The surface that this antibody covers on the DUF1488 domain-containing protein from Paraburkholderia aspalathi is mostly apolar. Helix, strand and loop residues together present a tryptophan, a methionine and several alanines, with a few acidic side chains among them. The antibody meets it with both variable domains, heavy and light, mainly through their hypervariable loops (the CDRs, numbered H1 to H3 and L1 to L3).

Target sequence: MEIVFPTPDAVSFEDGHAVFDAIVDGEPVNCLITEGALSAAALVDHIIPRKEAFSIGRSSIFEAVTRILKASPGVPVVLTWADLTMASVSAS
Starting binder, heavy and light chains: VH: DVQLKQSGSSLVQPSQSLSVTCTVSGFSLTSYVVHWVRQSPGKGLEWLGVIMRDGKAMYNAAFISRLSITKDNSKSQVFFKMNSLQARDTAIYYCARYRHTPTESIGMDYWGQGTSVTVSS VL: DIQVTQTPSSLSASLGGKVTITCKTSQDIYNYLAWYQHKPGKGPRLLIHYTSTLQPGIPSRFSGSGSGRDYSFSISNLEPEDIATYYCLQDSDGITFGGGTKLEIK

Structure prediction before any mutation:
């Protein structure tokens, strides 16, 4: 599975969340990053600009989106606060 | 088999502290997070906080000033401490395993047996 | 903070009947809503997660539905063991329980 994430300019910010498409084996998959997920990924507990939060948390966001896409290919992603803070990890 | 076993005192004087130890088996605290929830007569279930895989805690804002959750991964133990208890804190306190997978959020799938706490005058 | 309003606060229904409980949230929770059963003297039990997915071992007479800010839970073919208090929980951003619904069977 090949996943291509957007450049920063292709990420839109609406109603406190970030939206972009990930290209998964050549097909676009819509990804929505909730306000809580942005704050969790940026490791902050206060309001900062959404572009800044995304920039700080970019690697964590893309790693978490990758895990979801590998588990559910082709399904639109909603990344939540829980996905970044409370996700279970299999030992194997 | 997944189990959460709770310890700690059941009778607390006003303004004293509650300490509960939740000992887990069948899973690792580096793989799953543990939540604390209480059930009080008249208020039902209240979420209190969570200890995350990395050892950071998050708390319900109403309790953050008097609540401390920590853990010891090597002992498979989660430690819950709440200070300044009053009559309104009389409740059954639970630890619970939270399960969240890449395909779905599941929730608190295994619960401890509960620790009944009475705050008397 | 996400507010969760659960209605009704109590219900009375007949054996074999059907009841429906609702939870409304203050913002979209993207189907991250679960339903719990709590009986006196026992710990809470997870029944349904992600709006509509039954936990293993939960009878199919329990069901959930909804989207956005509006979610419903139903029990059909009511049995005596269904006497309990039922709670929704959202976990899209923080953790919030609904206020609960006490079910009695007459």
């Amino acid at each position: 599975m090949e996943i291509v994430f957007p450049t920063p300019d292709a990420v839109s910010f609406e109603d406190g969340h970030a939206v972009f498409d990930a290209i998964v084996d050549g097909e676009p998959v819509n990804c929505l990053i909730t306000e809580g997920a942005l704050s969790a990924a940026a490791l902050v507990d206060h309001i900062i600009p959404r572009k800044e939060a995304f920039s700080i948390g970019r690697s964590s966001i893309f790693e978490a989106v990758t895990r979801i896409l590998k588990a559910s290919p082709g399904v639109p992603v909603v990344l939540t606060w829980a996905d970044l803070t409370m996700a279970s990890v299999s030992a194997s | 088999d997944v189990q959460l076993k709770q310890s700690g005192s059941s009778l607390v004087q006003p303004s004293q502290s509650l300490s509960v130890t939740c000992t887990v088996s069948g899973f690792s605290l580096t793989s799953y997070v543990v939540h604390w929830v209480r059930q009080s007569p008249g208020k039902g279930l209240e979420w209190l906080g969570v200890i995350m895989r990395d050892g950071k805690a998050m708390y319900n804002a109403a309790f953050i000033s008097r609540l401390s959750i920590t853990k010891d991964n090597s002992k498979s133990q989660v430690f819950f401490k709440m200070n300044s208890l009053q009559a309104r804190d009389t409740a059954i306190y639970y630890c619970a395993r939270y399960r969240h997978t890449p395909t779905e959020s599941i929730g608190m799938d295994y619960w401890g047996q509960g620790t009944s706490v009475t705050v008397s005058s | 903070d996400i507010q969760v309003t659960q209605t009704p606060s109590s219900l009375s229904a007949s054996l074999g009947g059907k009841v429906t409980i609702t939870c409304k949230t203050s913002q979209d929770i993207y189907n991250y809503l679960a339903w719990y059963q709590h009986k006196p003297g026992k710990g809470p039990r997870l029944l349904i997660h992600y709006t509509s997915t039954l936990q293993p071992g939960i009878p199919s007479r329990f069901s959930g539905s909804g989207s956005g800010r509006d979610y419903s839970f139903s029990i059909s073919n009511l049995e005596p063991e269904d006497i309990a208090t039922y709670y929704c929980l959202q976990d899209s951003d923080g953790i919030t329980f609904g206020g609960g619904t006490k079910l009695e069977i007459k």

Residues are numbered sequentially along each chain as shown, not by an antibody scheme. All structures and binding outcomes here are computed, so experiments might show something different.

In the starting design, heavy CDR-H3 lies along target Ile68, Ala71, Ala82, Asp83 and Ala87. Heavy CDR-H1 and CDR-H2 cover Met86 and its neighbors, while light Tyr30, Tyr32 and Ile95 reach Val78, Thr80 and Trp81 respectively.

The first variant carries heavy Ser105Pro, in CDR-H3. Ser105 has no steady contact with the target. According to the prediction, Ser105Pro makes the binder better at holding the target. Pro105 now rests against target Ala82 and Asp83, and heavy Trp47 gains contact with Trp81, although heavy Ser31 and Tyr32 lose theirs with Val89 and Ser88. A likely reason is that proline offers more apolar surface than serine. The mutation is kept, and this variant becomes the current lead.

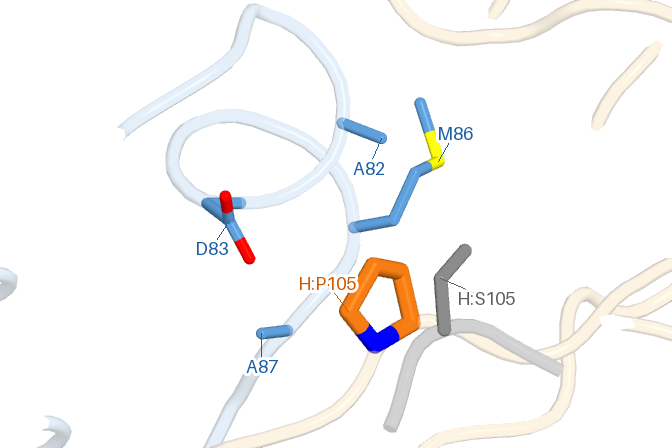
Heavy Ser105Pro near target Ala82, Asp83, Met86 and Ala87, with the old side chain gray, the new one orange and the target's residues blue; the old binder is laid onto the new pose. Here and below, any dashes link polar atoms that lie close in one sampled model; a bond that most other predictions lack is treated as absent in the text.

Heavy Pro102Ala changes another CDR-H3 proline, whose backbone hydrogen-bonds to target Arg67. With Pro102Ala introduced, the predicted affinity of the binder for the target falls. The model finds no reliable placement for Ala102. Alanine is smaller and less rigid than proline, which may leave this stretch of loop less well held. The current lead stays as it was, with Pro102.

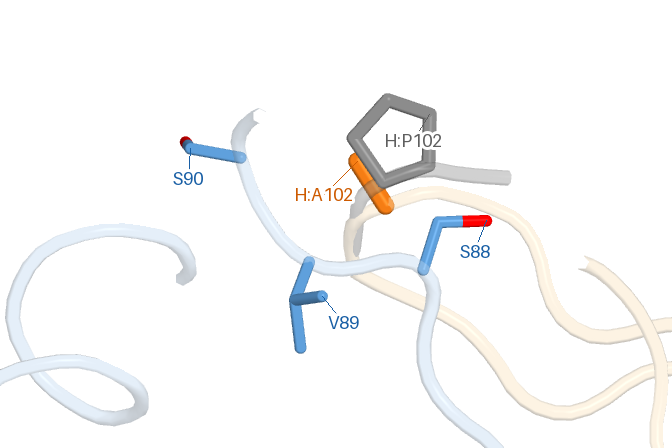
Heavy Pro102Ala, with target Ser88, Val89 and Ser90.

Heavy Glu104Tyr sits in CDR-H3 beside Pro105. Glu104 makes no steady contact with the target. Once Glu104Tyr is introduced, the modelled interaction between this binder and the target strengthens. Tyr104 itself only grazes target Asp83, while heavy Ser31 and Tyr32 regain their contacts with Val89 and Ser88. Removing a negative charge from the neighborhood of Asp83 probably helps. Tyr104 joins Pro105 in the current lead.

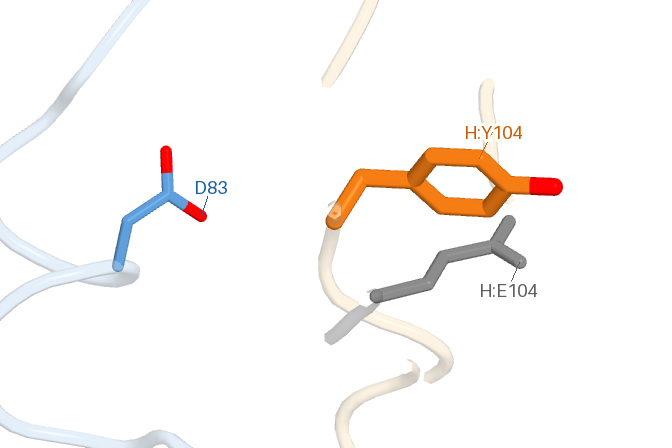
Heavy Glu104Tyr near target Asp83, with the old binder laid onto the new pose.

Two mutations now fall together in light CDR-L1: Tyr30Gln and Tyr32Glu. Tyr30 lies against target Leu32, Thr34 and Val78 and hydrogen-bonds to His17; Tyr32 packs against Thr80 and Asp83 and hydrogen-bonds to Asp83. The predicted effect of Tyr30Gln with Tyr32Glu on binding is strongly negative. Neither new side chain settles into a reliable position. Glutamine is probably a poorer partner than an aromatic ring for Leu32 and Val78, but the pair cannot be separated here. The current lead keeps both tyrosines.

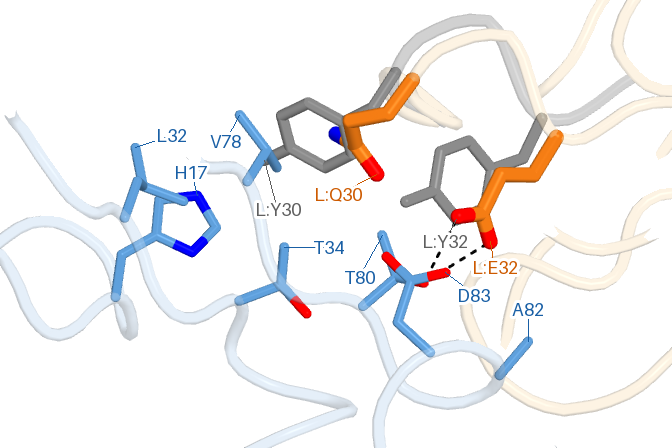
Light Tyr30Gln and Tyr32Glu, with target His17, Leu32, Thr34, Val78, Thr80, Ala82 and Asp83.

Light Gly94Lys and Ile95Pro are neighbors in CDR-L3. Gly94 only brushes target Trp81, and Ile95 packs against it. For binding to the target, Gly94Lys with Ile95Pro is predicted to be highly beneficial. Lys94 forms a salt bridge with Asp45 and also lies on Trp81, where Pro95 keeps its contact. The whole pose shifts: heavy His35, Trp47 and Val50 now meet Trp81, while Ser31 and Tyr32 let go of Val89 and Ser88. The new pairing of opposite charges likely contributes, though the two mutations are not tested apart. Both enter the current lead.

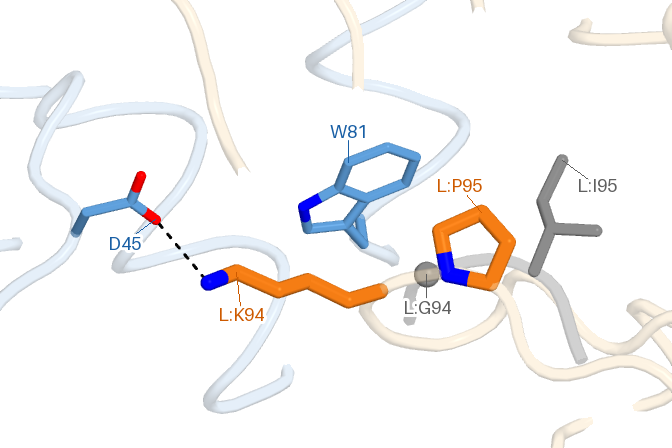
Light Gly94Lys and Ile95Pro, with target Asp45 and Trp81.

Heavy Lys56Arg is a like-for-like change of charge in CDR-H2, where Lys56 packs on target Leu43. According to the prediction, Lys56Arg makes the binder much worse at holding the target. Arg56 still covers Leu43, but heavy Met58 and Ile64 lose contact with Asp45, and heavy Tyr98 with Met86. Arginine's bulkier head group may fit less easily, yet the contacts do not fully explain so large a drop. Lys56 remains in the current lead.

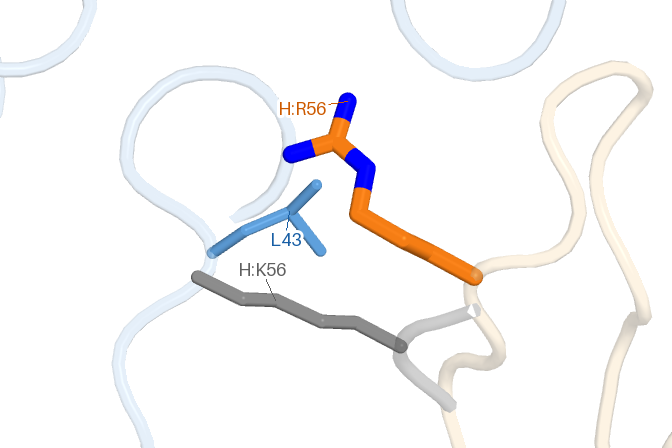
Heavy Lys56Arg near target Leu43.

Heavy Thr101Ile lies in CDR-H3, where Thr101 makes only marginal contact with target Met86. With Thr101Ile introduced, the predicted affinity of the binder for the target falls sharply. Ile101 touches nothing steadily. Heavy His100 gains a hydrogen bond to Asp83, but Thr103 and Tyr104 both lose Ile68. The larger side chain may disturb the loop without finding an apolar partner of its own. The current lead retains Thr101.

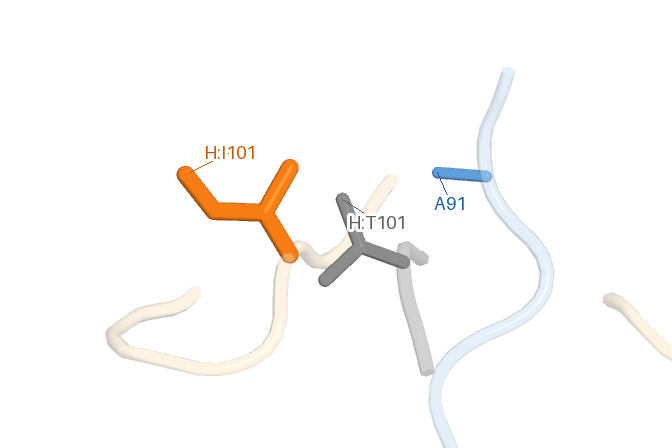
Heavy Thr101Ile, with target Ala91.

The next variant pairs light Tyr32Val, in CDR-L1, with light Ser92Asp, in CDR-L3. Tyr32 packs on target Thr80, Ala82 and Asp83 and hydrogen-bonds to Asp83; Ser92 shares a backbone-to-backbone hydrogen bond with Trp81. Once Tyr32Val and Ser92Asp are introduced, the modelled interaction between this binder and the target weakens greatly. Neither replacement has a dependable placement. Valine's side chain cannot hydrogen-bond, which may be part of the loss, but the share of each mutation is unknown. Neither is carried forward.

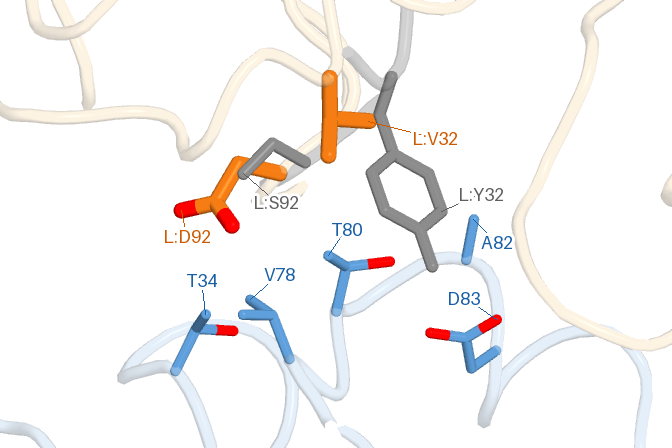
Light Tyr32Val and Ser92Asp, with target Thr34, Val78, Thr80, Ala82 and Asp83.

Heavy Tyr104Trp in CDR-H3 comes with light Asp91Gly in CDR-L3. In the shifted pose of the current lead, Tyr104 lies on target Ile68 and Ala71, and Asp91 packs on Ala82 while pairing with it backbone to backbone. The predicted effect of Tyr104Trp with Asp91Gly on binding is strongly negative. Trp104 merely skims Asp83, Gly91 hardly meets Ala82, and the pose moves so that heavy His35, Trp47 and Val50 leave Trp81. Glycine's flexibility may make the light-chain backbone bond harder to keep, though either mutation could be responsible. The current lead is unchanged.

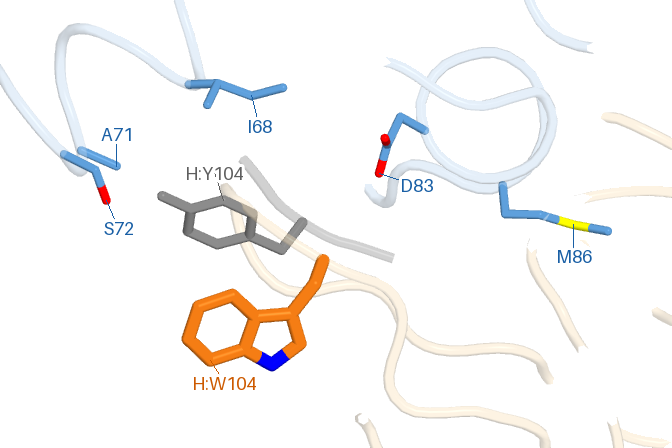
Heavy Tyr104Trp, with target Ile68, Ala71, Ser72, Asp83 and Met86.

Heavy Pro105Ser returns one CDR-H3 position to its starting residue. Pro105 now packs on target Ala82, Asp83 and Met86. For binding to the target, Pro105Ser is predicted to be very harmful. The model cannot place Ser105 with any confidence. Serine is smaller and more polar, so it probably covers this largely apolar spot less well. Pro105 stays in the current lead.

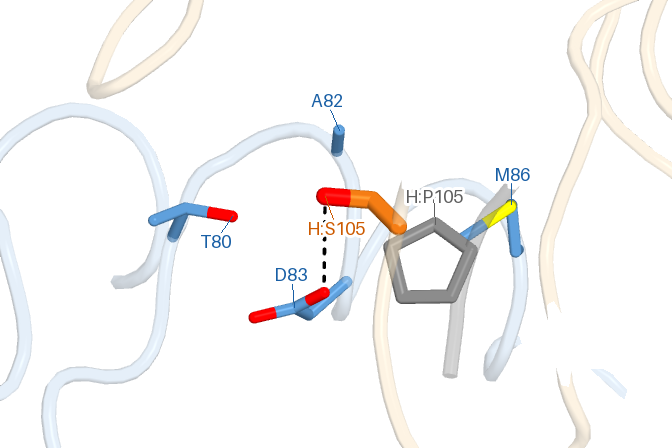
Heavy Pro105Ser, with target Thr80, Ala82, Asp83 and Met86.

Heavy Asp54Tyr is in CDR-H2, where Asp54 has only slight contact with target Leu43. According to the prediction, Asp54Tyr makes the binder far worse at holding the target. Tyr54 finds only glancing contact with Glu63 and Ser88, while heavy Tyr98 loses Met86 and Tyr104 loses Ile68 and Ala71. The much larger ring may crowd the interface without earning a firm contact. Asp54 is retained.

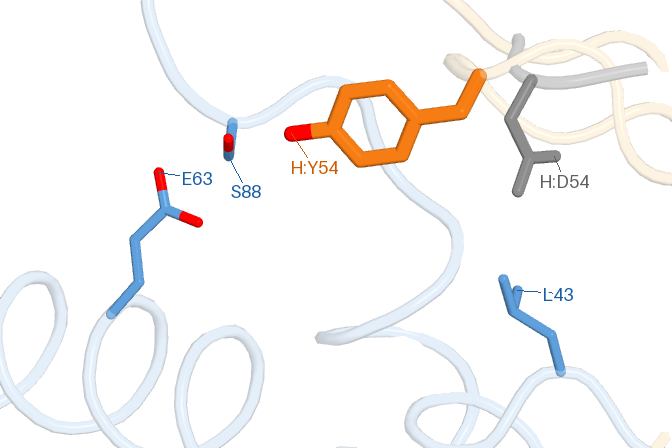
Heavy Asp54Tyr, with target Leu43, Glu63 and Ser88.

Three mutations arrive together: heavy Tyr32Phe in CDR-H1, heavy Pro102Ile in CDR-H3 and light Pro95Leu in CDR-L3. Tyr32 barely reaches target Ala87, Pro102 lightly touches Arg67, Met86 and Ser88, and Pro95 packs on Trp81. With these three introduced, the predicted affinity of the binder for the target falls steeply. Phe32 has no steady contact, Ile102 lies against Arg67, and Leu95 still covers Trp81. Elsewhere, heavy His35 trades Trp81 for Met86, and Lys56 loses Leu43. Loss of proline's rigidity at two positions may matter, but no single mutation can be blamed. The current lead keeps all three original residues.

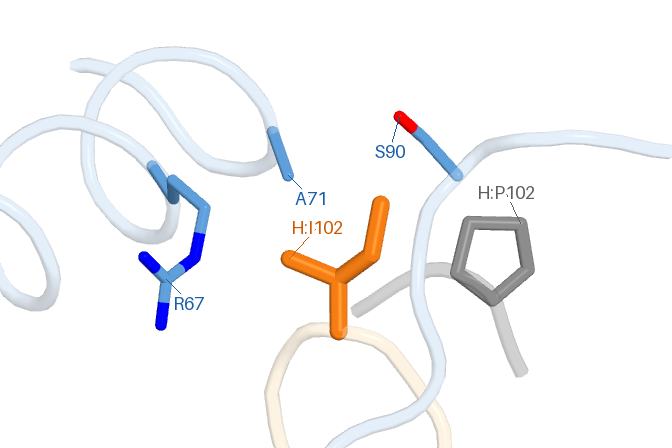
Heavy Pro102Ile, with target Arg67, Ala71 and Ser90 and the old binder laid onto the new pose.

Another triple variant combines heavy Tyr98His in CDR-H3 with light Tyr30Phe in CDR-L1 and light Asp91Asn in CDR-L3. Tyr98 packs on target Met86, Tyr30 on Thr34 and Val78, and Asp91 on Ala82, with a backbone-to-backbone hydrogen bond there. Once the three are introduced, the modelled interaction between this binder and the target weakens. His98 and Phe30 keep their packing, and Phe30 adds Leu32, but Asn91 scarcely touches Ala82. The pose shifts and heavy His35, Trp47 and Val50 lose Trp81. That lost coverage of a large aromatic residue is a plausible reason, whichever mutation causes it. None is adopted.

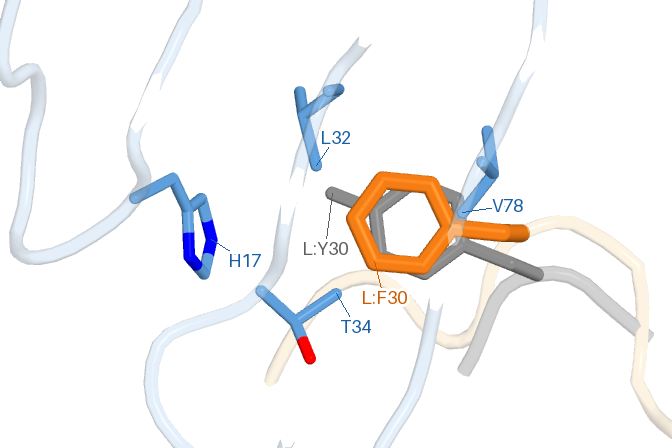
Light Tyr30Phe, with target His17, Leu32, Thr34 and Val78.

The following variant joins heavy Met52Leu and Tyr59Met, both in CDR-H2, to light Tyr32Glu in CDR-L1. Met52 packs on target Leu43 and Thr85; Tyr59 hydrogen-bonds to Asp45 through its backbone; Tyr32 packs on Thr80, Ala82 and Asp83 and hydrogen-bonds to Asp83. The predicted effect of this trio on binding is positive. Leu52 keeps Thr85, Met59 keeps the backbone bond, and Glu32 hydrogen-bonds to Thr80. Glu32 also sits near Asp83, an unfavorable meeting of like charges, so the gain comes despite that cost. The contacts do not show which mutation brings it. All three enter the current lead.

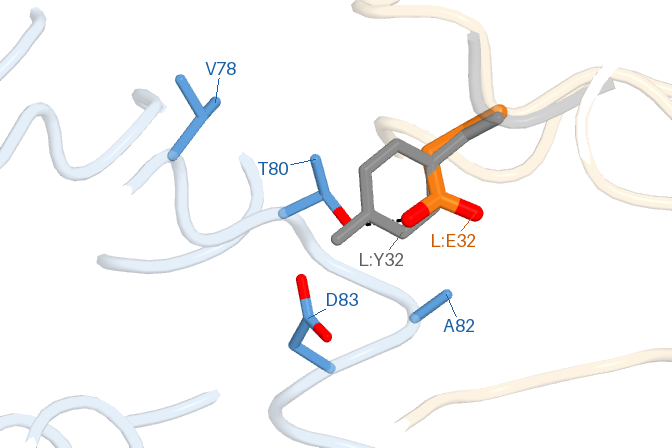
Light Tyr32Glu, with target Val78, Thr80, Ala82 and Asp83.

Heavy Arg99Tyr in CDR-H3 is paired with light Asp93Arg in CDR-L3. Arg99 has no steady target contact, and Asp93 just brushes Gly36 and Trp81. For binding to the target, Arg99Tyr with Asp93Arg is predicted to be inconsequential. Tyr99 still touches nothing steadily. Arg93 forms a salt bridge with target Glu35, as opposite charges allow, but heavy Arg53 loses Ser88, which may offset it. The current lead stands.

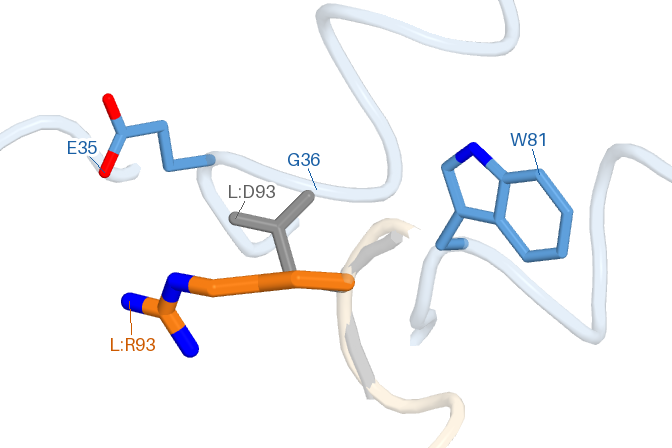
Light Asp93Arg, with target Glu35, Gly36 and Trp81.

Heavy Lys56Leu in CDR-H2 accompanies heavy Pro105Val in CDR-H3. Lys56 packs on target Leu43, and Pro105 on Ala82, Asp83 and Met86. According to the prediction, Lys56Leu with Pro105Val makes the binder worse at holding the target. Leu56 still covers Leu43, but Val105 no longer packs on Asp83, and heavy Tyr98 loses Met86. Valine is apolar too, yet lacks proline's rigid ring, which may count against it; the two effects remain entangled. Lys56 and Pro105 stay.

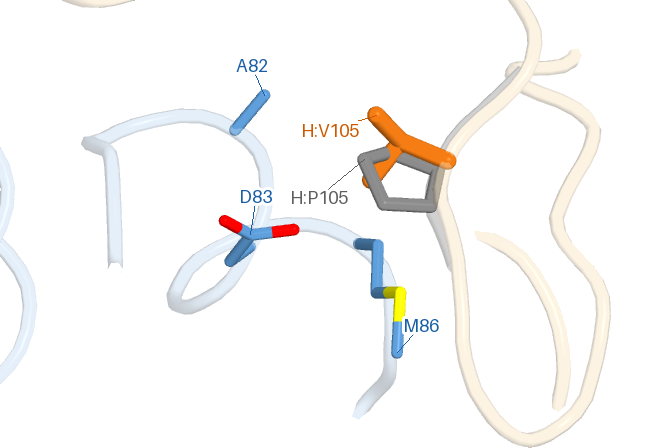
Heavy Pro105Val, with target Ala82, Asp83 and Met86.

Three heavy-chain mutations come next: Tyr32Arg and Val33Phe in CDR-H1, and Thr103Arg in CDR-H3. Tyr32 has no steady contact, Val33 barely touches target Thr85, and Thr103 packs on Ile68 and Ala71. With the three introduced, the predicted affinity of the binder for the target falls heavily. None of the new side chains can be placed reliably. A charged arginine is likely a poor match for Ile68 and Ala71, although the other two mutations may share the damage. The current lead is untouched.

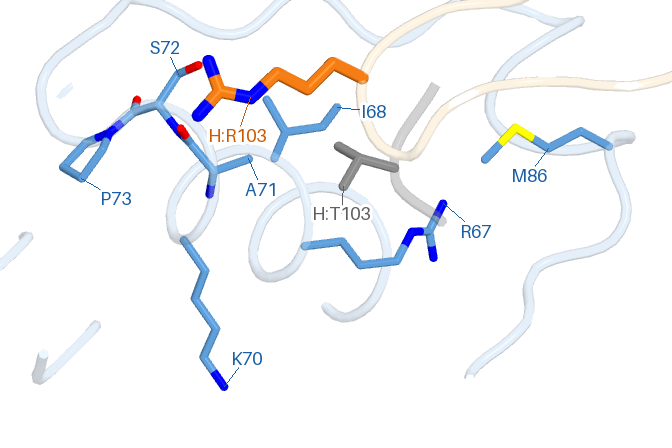
Heavy Thr103Arg, with target Arg67, Ile68, Lys70, Ala71, Ser72, Pro73 and Met86 and the variant laid onto the earlier design's pose.

Heavy Tyr104Ala in CDR-H3 is combined with light Asp91Tyr in CDR-L3. Tyr104 packs on target Ile68 and hydrogen-bonds to Ser72; Asp91 packs on Ala82 and pairs with its backbone. Once both are introduced, the modelled interaction between this binder and the target persists essentially unaltered. Ala104 only skims Met86, while Tyr91 still packs on Ala82. Heavy Thr103 gains Arg67, but His35 loses Trp81. Tyrosine's larger surface at position 91 may compensate for what alanine gives up. Neither mutation is adopted.

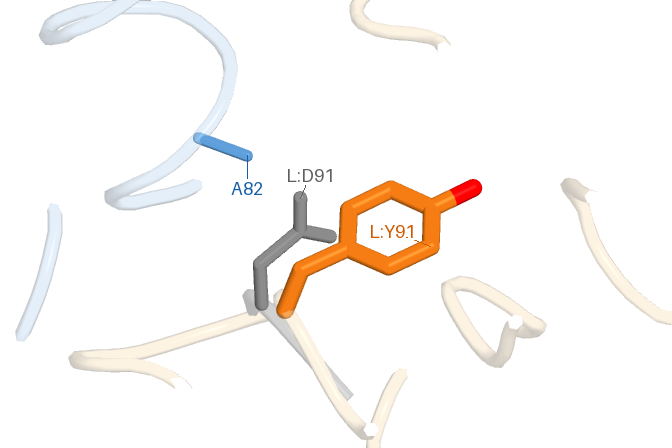
Light Asp91Tyr, with target Ala82.

The overall best is therefore the current lead, predicted to bind far better than the starting design. It carries heavy Met52Leu, Tyr59Met, Glu104Tyr and Ser105Pro, and light Tyr32Glu, Gly94Lys and Ile95Pro.

Final binder, heavy and light chains: VH: DVQLKQSGSSLVQPSQSLSVTCTVSGFSLTSYVVHWVRQSPGKGLEWLGVILRDGKAMMNAAFISRLSITKDNSKSQVFFKMNSLQARDTAIYYCARYRHTPTYPIGMDYWGQGTSVTVSS VL: DIQVTQTPSSLSASLGGKVTITCKTSQDIYNELAWYQHKPGKGPRLLIHYTSTLQPGIPSRFSGSGSGRDYSFSISNLEPEDIATYYCLQDSDKPTFGGGTKLEIK

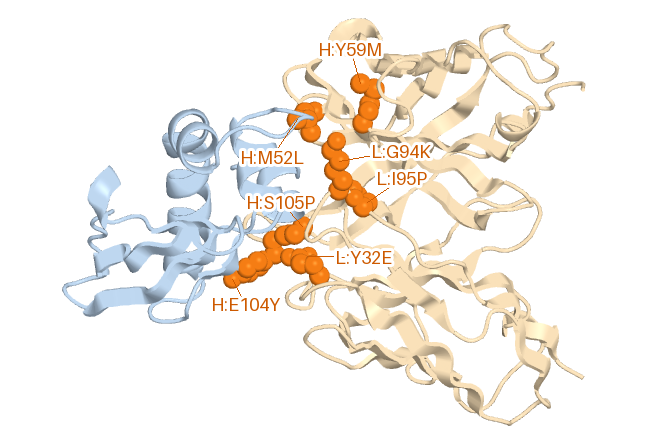
The whole final complex, with the target pale blue, the binder pale orange and the side chains that differ from the start shown as orange spheres.

For this target, the predictions favor a broad apolar cover over Trp81, built from heavy His35, Trp47, Val50 and Met58 with light Lys94 and Pro95. Light position 94 also suits a positive charge that can reach Asp45, though lysine's benefit is known only alongside Pro95. Heavy position 105 has the clearest preference: proline does better than serine in both directions, against Ala82, Asp83 and Met86, and valine fares worse in a paired test.

Heavy Pro102 is favored over alanine, and Lys56 over arginine, even though arginine keeps the contact with Leu43. At heavy 103, a small side chain suits Ile68 and Ala71; arginine there appears only in a failing trio. Heavy 104 seems better without a negative charge, and its tyrosine may be replaceable, since alanine holds level when paired with light Asp91Tyr. Light Tyr30 is best left aromatic, with the evidence coming only from combinations. Light 32 remains open: glutamate appears in both a much weaker pair and a stronger trio.

The predictions advise against bulk at heavy 54 and 101, where tyrosine and isoleucine find no firm contact, and against changes that pull the heavy chain off Trp81 without compensation elsewhere.